Q: What surface of the target does the binder cover?

A: The target is RNA polymerase sigma-70 factor from Sediminicola luteus, possibly just one domain of it. The binder, a 64-residue minibinder with three helices, covers a largely hydrophobic, mostly helical surface edged with charged side chains. All structures and outcomes here come from a predictive model, and real binding may differ.

Q: The target sequence is: MILEPIVNIASLKERNRIVFRAFFKAHYTNLVAYAHGFLFDRGASEDVVQEVFIKFWEKLPHLNITGTPKGYVYAMVRNACLNHLKKIKVTDTTHLLEMNNMVVASYDFDDYSLENKRLIYNQILKIVEELPPKMRQIFEMRYFYNYKYNEIAEELDVSVNTVKIQLRRSKVRIADMLSALLLLLASS

The starting binder is: SEEERKRIERLQELLDELTSLGVAGASAGEIKAWIRSNPTPEEKADMIFLTAGAVHFIRNYFDR

A model of the two together, with the target as the first chain:
Amino acid sequence: MILEPIVNIASLKERNRIVFRAFFKAHYTNLVAYAHGFLFDRGASEDVVQEVFIKFWEKLPHLNITGTPKGYVYAMVRNACLNHLKKIKVTDTTHLLEMNNMVVASYDFDDYSLENKRLIYNQILKIVEELPPKMRQIFEMRYFYNYKYNEIAEELDVSVNTVKIQLRRSKVRIADMLSALLLLLASS
Amino acid sequence: SEEERKRIERLQELLDELTSLGVAGASAGEIKAWIRSNPTPEEKADMIFLTAGAVHFIRNYFDR
């Protein structure tokens, strides 16, 4: 099952402890990773997320949540991180490469807003333009022009297994290219 | 650490290679120019957030 547990806003606003604990448990690790993208300090990141959850619990009956509870809490964490940075002159220069894989595992695409999903899709399209020409062709036929595997194989005079291998390789290559960009961003 | 430094070097070599393949200002080139413009910590974190989501999407959801 890949679907997130459905969190009922009404149950949260009633301060149902079972629903709140399930919500906290489901999102804690990902929120800490998100905060770490701002603070580059695991201890501070955990402190911010814990403080945010306490405030979220205390204010729930009076909150106007215009989106999902998850999205609201992510916004609270972002604001808390920015305030933390203003208060403390945070040192950087620590390389976060060991965090690269942890950062990726901590971000779930399903939880992104529609606008952010569109930005991510556009970024992927730019990376696809940089693929080797034959690999790009197969990728575009499958995902942009909705060719089936056997149709690609017939058009390009290759086996279906070759098409499957090339599609898997293209996905790995795109992920590696994006991971390299993520490393550059995190190390700058 | 020594392992960290070696990983950074390998990833930067990969990025340079990807940039060369992209010749006309690939995503890496756009990111380097953006970094040189001295973005705020908030702007950096937003870009990291979006790029990490893109990697997660490609690895877990693109073929679903």

How do they meet?

A: Binder helix 3 makes most of the contacts, touching the target's Y107 and Y112 in a loop and its I124, L178 and L182 on helices. Binder helices 1 and 2 lie against the target's C-terminal end. Each trial makes swaps in the reference, the best binder so far.

Q: What does trial 1, N60F/F62I, do?

A: It is predicted to improve binding. In the binder's tail, I62 keeps the phenylalanine's contacts with target F139 and Y143 but loses K171. Position 60, late in helix 3, has no stable contact before or after. The binder shifts, and its Y61 gains a hydrogen bond to target D110. Neither swap can be credited alone, and both enter the reference.

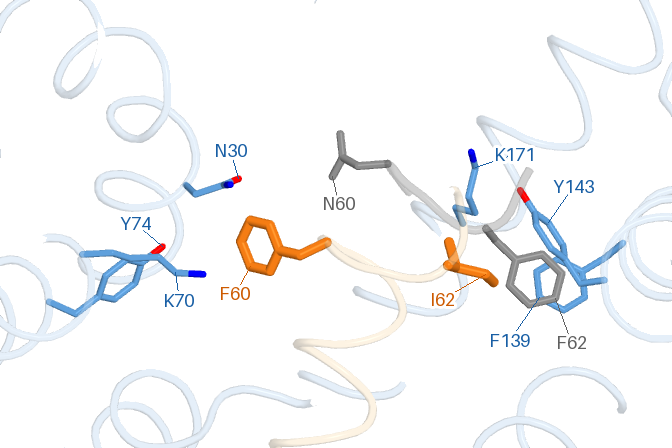
F62I and N60F with target residues including F139, Y143 and K171, showing old side chains in gray, new ones in orange and the target's in blue. These views use one predicted model apiece and draw its polar contacts as dashes; the discussion ignores those that don't recur across predictions.

Q: And trial 2, T19I/T51M?

A: This variant is predicted to bind more weakly and is dropped. On binder helix 3, T51 hydrogen-bonds to target Q123 and rests against L178 and L182. Methionine loses Q123 and extends to L181 and L185, so its length may suit the site poorly. Position 19, on helix 1, makes no lasting contact either way.

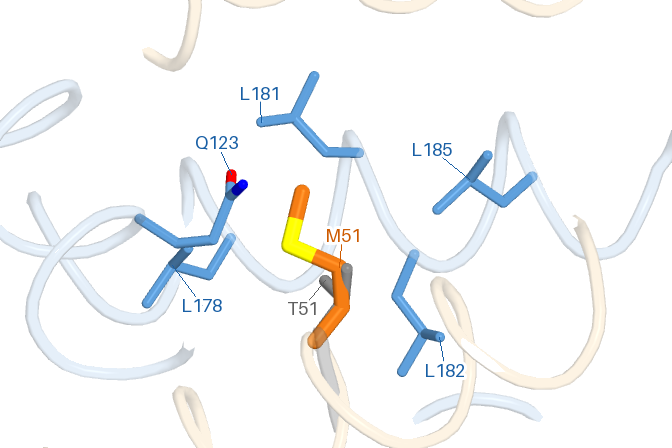
T51M with target Q123, L178, L181, L182 and L185.

Q: What about K6Y/A54E in trial 3?

A: The pair is computed to be highly unfavorable, and the reference stands. The model cannot place this binder reliably, so the new contacts are unknown. Binder K6, on helix 1, has no regular partner, whereas A54, on helix 3, nestles against target I124 and L178. A larger, charged glutamate probably fits badly there.

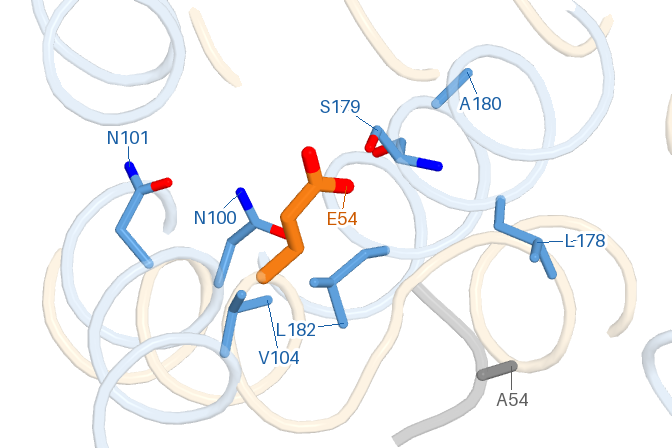
A54E with target residues including V104, L178 and L182.

Q: How does trial 4, I35V/V55I, fare?

A: It is predicted to bind much more tightly. On binder helix 3, V55 touches only target L178, while isoleucine also reaches V104, S179 and L182, plausibly filling spare room. On helix 2, V35 keeps target L185 and S188 but loses L184. The binder repositions: its I8 and Q12 meet target L119, and Q12 hydrogen-bonds to N122, while its L18 and W34 leave target A180 and L185, respectively. Both swaps are carried forward.

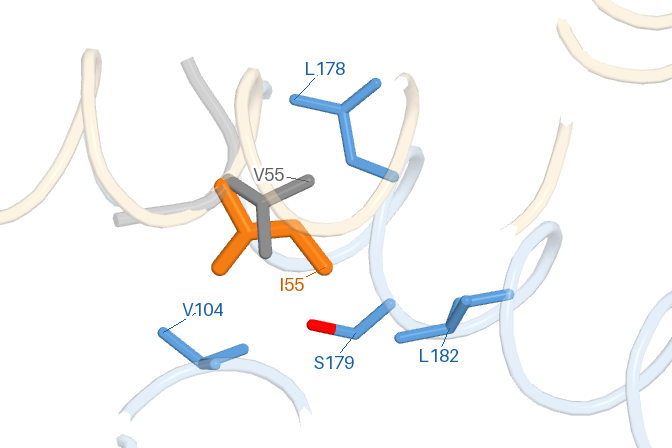
V55I with target V104, L178, S179 and L182.

Q: Trial 5 is A54K/F60I. What happens?

A: Binding is predicted to be severely impaired, with no dependable pose, and the swaps are discarded. In the current reference, binder A54 sits among target I120, I124 and L178, and binder F60 lies against target Y34, G37 and V104. Either loss could matter, though lysine, like glutamate, brings bulk and charge into the alanine's oily site.

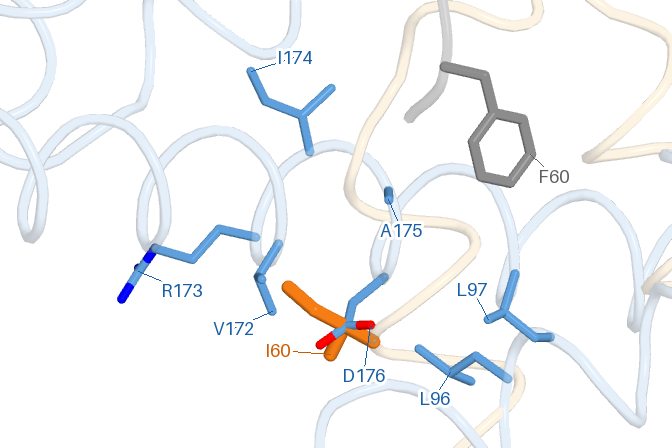
F60I with target residues including L97, I174 and A175.

Q: What comes of I8L/T51V in trial 6?

A: These swaps are predicted to be harmless but bring no clear gain, so the reference stays. Binder position 8, on helix 1, trades target L119 for E115. V51, shaped much like threonine, keeps target L178 and L182 without the hydrogen bond to Q123. That bond appears dispensable, which suggests size as the possible trouble with methionine.

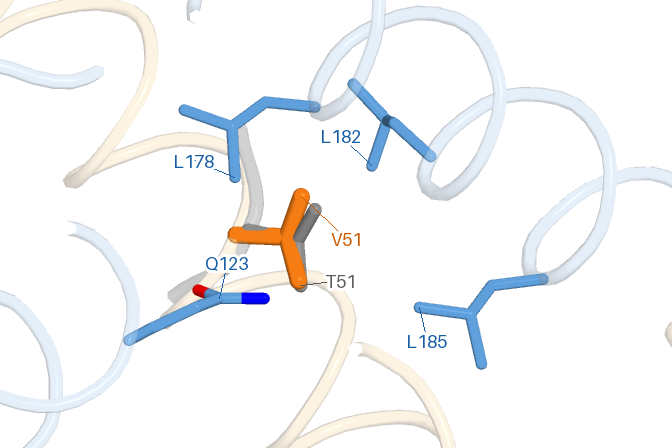
T51V with target Q123, L178, L182 and L185.

Q: And trial 7, K32R/I48V?

A: By the model, this variant is far less likely to bind, and it is set aside. On binder helix 2, arginine only grazes target L184, which K32 lies against. On helix 3, the smaller V48 still meets target L182 and L185. The binder moves, gaining contacts near the target's C-terminus but losing those of its I8 and Q12. Looser packing may be responsible.

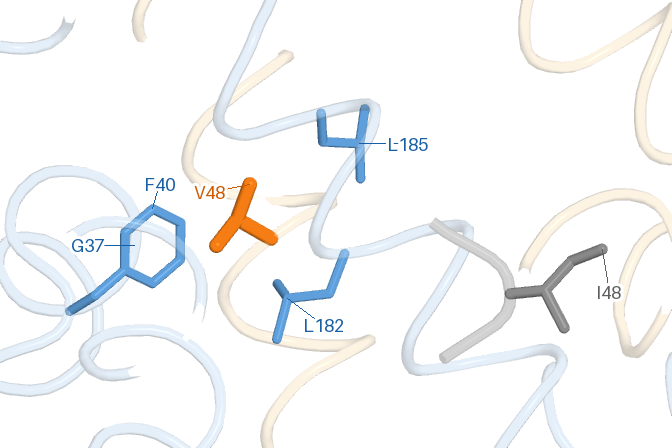
I48V with target residues including L182 and L185.

Q: What does H56E/F60N do in trial 8?

A: Predicted binding is about the same, and the reference is kept. On binder helix 3, H56 touches target V104, Y107 and D108 and hydrogen-bonds to the F109 backbone; glutamate simply rests against Y107 and F109. N60 gives up the phenylalanine's contacts. Position 60 therefore seems tolerant, pointing toward A54K as the problem in trial 5.

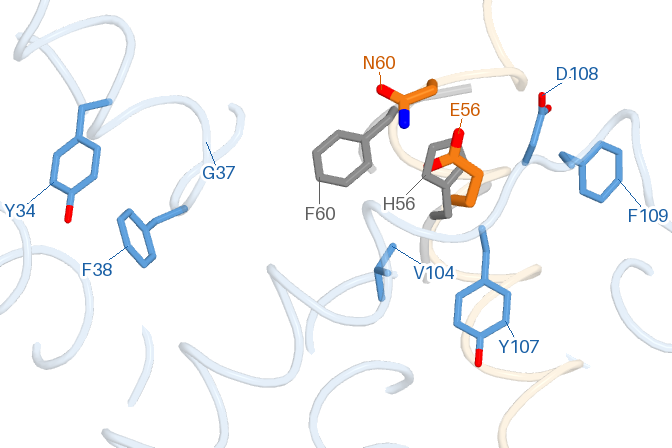
H56E and F60N with target residues including Y34, V104, Y107 and F109.

Q: How about trial 9, I55V/H56K?

A: The combination is predicted to be very harmful and is not kept. Binder V55 retains target V104 and L178 but loses S179 and L182, while K56 hydrogen-bonds to the target backbone at V104 and Y107 instead of F109. As the pose changes, binder T19 and V23 leave target Q123 and I127. This fits a preference for isoleucine at 55, although lysine may contribute.

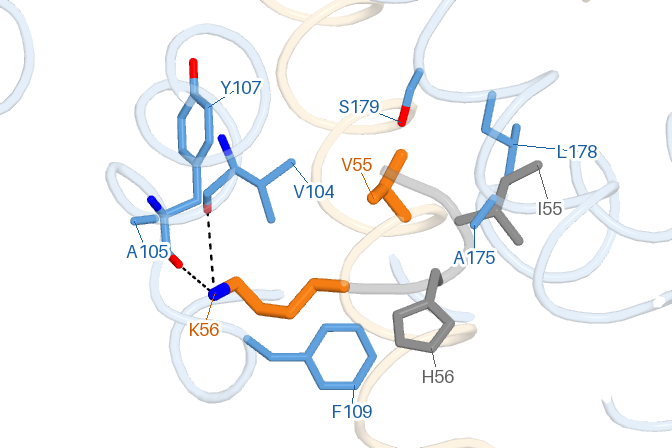
H56K and I55V with target residues including V104, Y107, L178 and S179.

Q: Trial 10 brings F49L/A54S. What is the result?

A: Much weaker binding is predicted, with the pose uncertain, so the reference holds. On binder helix 3, F49 lies against target Y107 and Y112, and its backbone hydrogen-bonds to Y112. Leucine lacks an aromatic ring for those tyrosines, and serine brings a hydroxyl into the hydrophobic site around binder position 54. Either could be costly.

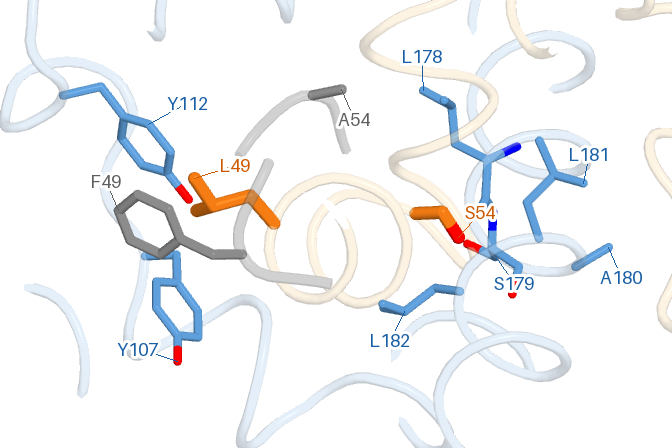
F49L and A54S with target residues including Y107, Y112 and L178.

Q: And K32I/F49A in trial 11?

A: It is computed to be strongly unfavorable and is dropped. Binder A49 still touches target Y112 but loses Y107 and the hydrogen bond, while binder I32 loses target L184. The binder shifts, detaching its I8 and Q12. The missing ring is a plausible cause, but so is the change at 32.

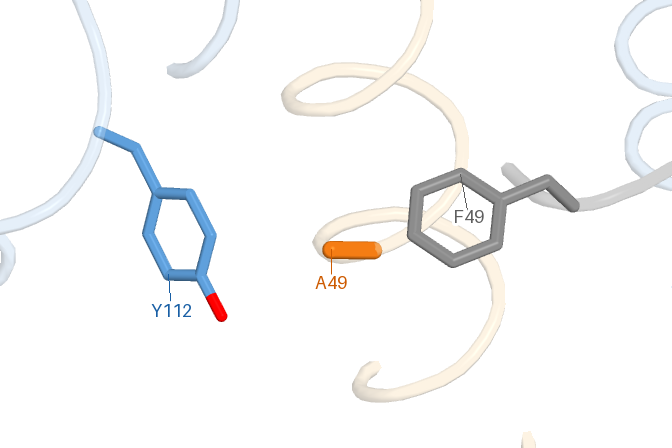
F49A with target Y112.

Q: What happens with trial 12, A52M/R59G?

A: It is predicted to impair binding greatly, leaving the reference unchanged. Both swaps are on binder helix 3: position 52 moves from target Y107 to L182, and glycine loses the arginine's contact with target L97. In the altered pose, binder F49 loses Y107 and its hydrogen bond to Y112. Methionine may crowd the interface, and glycine may loosen the helix.

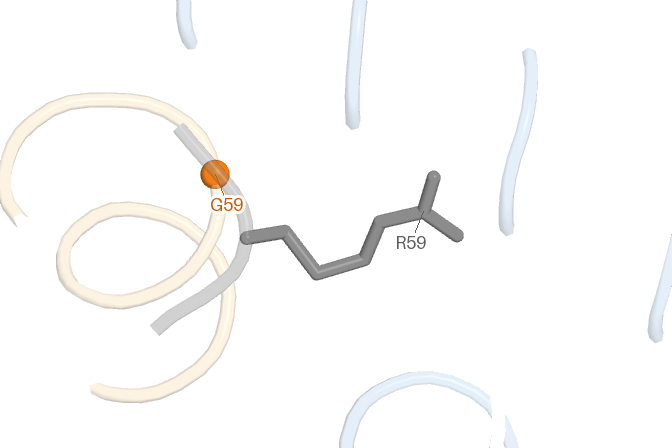
R59G, with no target residue near enough to be drawn.

Q: What about I55A/F57L in trial 13?

A: The model makes binding much less likely, and neither swap is kept. Binder A55 only brushes target L178. Further along helix 3, L57 keeps target F109 and I124 but loses Y121. The binder shifts, and its V23, A28 and A52 lose contacts too. Shrinking both side chains probably leaves hydrophobic space unfilled.

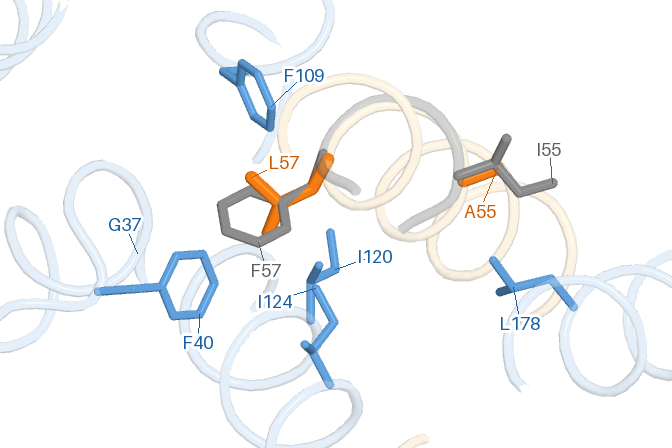
F57L and I55A with target residues including F109, I124 and L178.

Q: How does trial 14, L11Y/L15Q, turn out?

A: It is predicted to bind far more weakly and is discarded. These helix 1 leucines only skim target L119, with L15 also near Q123, and their replacements make no stable contact. Such small losses hardly explain the result. The leucines may support the binder's own fold, since the pose shifts and its I8 and Q12 disengage.

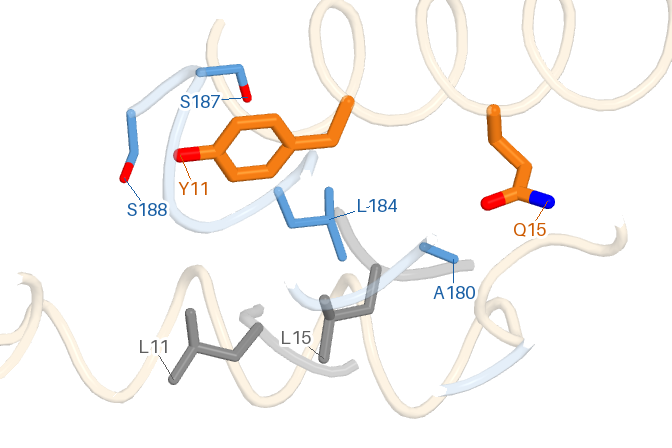
L11Y and L15Q with target A180, L184, S187 and S188.

Q: And trial 15, F57M/Y61R?

A: The pair is predicted to be very harmful, yields no trustworthy pose and is not kept. On binder helix 3, F57 contacts target F109, Y121 and I124, while Y61 touches F109 and hydrogen-bonds to D110. Removing both rings from around F109 may be the cause.

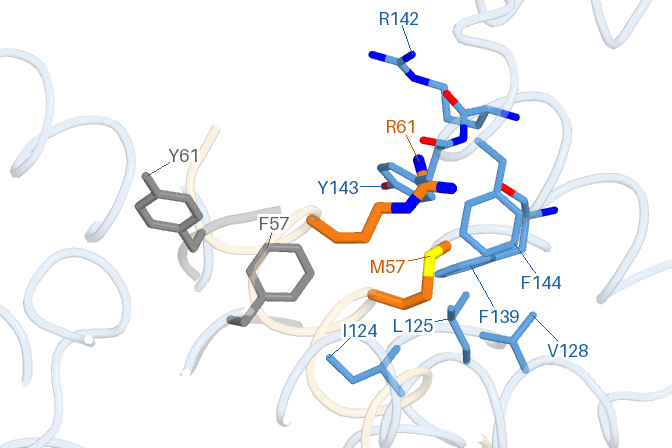
Y61R and F57M with target residues including I124, F139 and Y143.

Q: Which design is best overall?

A: The trial 4 design, carrying I35V/V55I/N60F/F62I, is predicted to bind much more tightly than the start, with a confidently modelled interface.

Its sequence is: SEEERKRIERLQELLDELTSLGVAGASAGEIKAWVRSNPTPEEKADMIFLTAGAIHFIRFYIDR

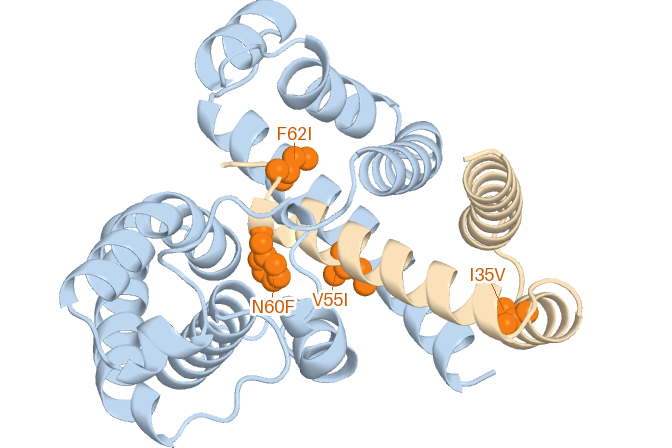
The final complex, with the target pale blue, the binder pale orange and side chains that differ from the start as orange spheres.

Q: What does this target want from a binder?

A: The predictions favor a closely fitted, hydrophobic helix 3, though paired swaps make each preference an inference. They favor alanine at binder position 54, against target I120, I124 and L178, and isoleucine at 55, reaching V104, L178 and L182. Aromatic rings are favored at binder 49, beside target Y107 and Y112, and at 57 and 61, beside F109. Binder I48, a small residue at 52, and threonine or valine at 51 complete that face, while 8, 56 and 60 tolerate some change.

The predictions argue against charge or polarity at binder 54, long side chains at 51 or 52, glycine at 59, and shrinking the large hydrophobic residues at 48, 49, 55 and 57. They also favor keeping binder K32, L11 and L15, since variants replacing them lose the contacts between helix 1 and target L119 and N122.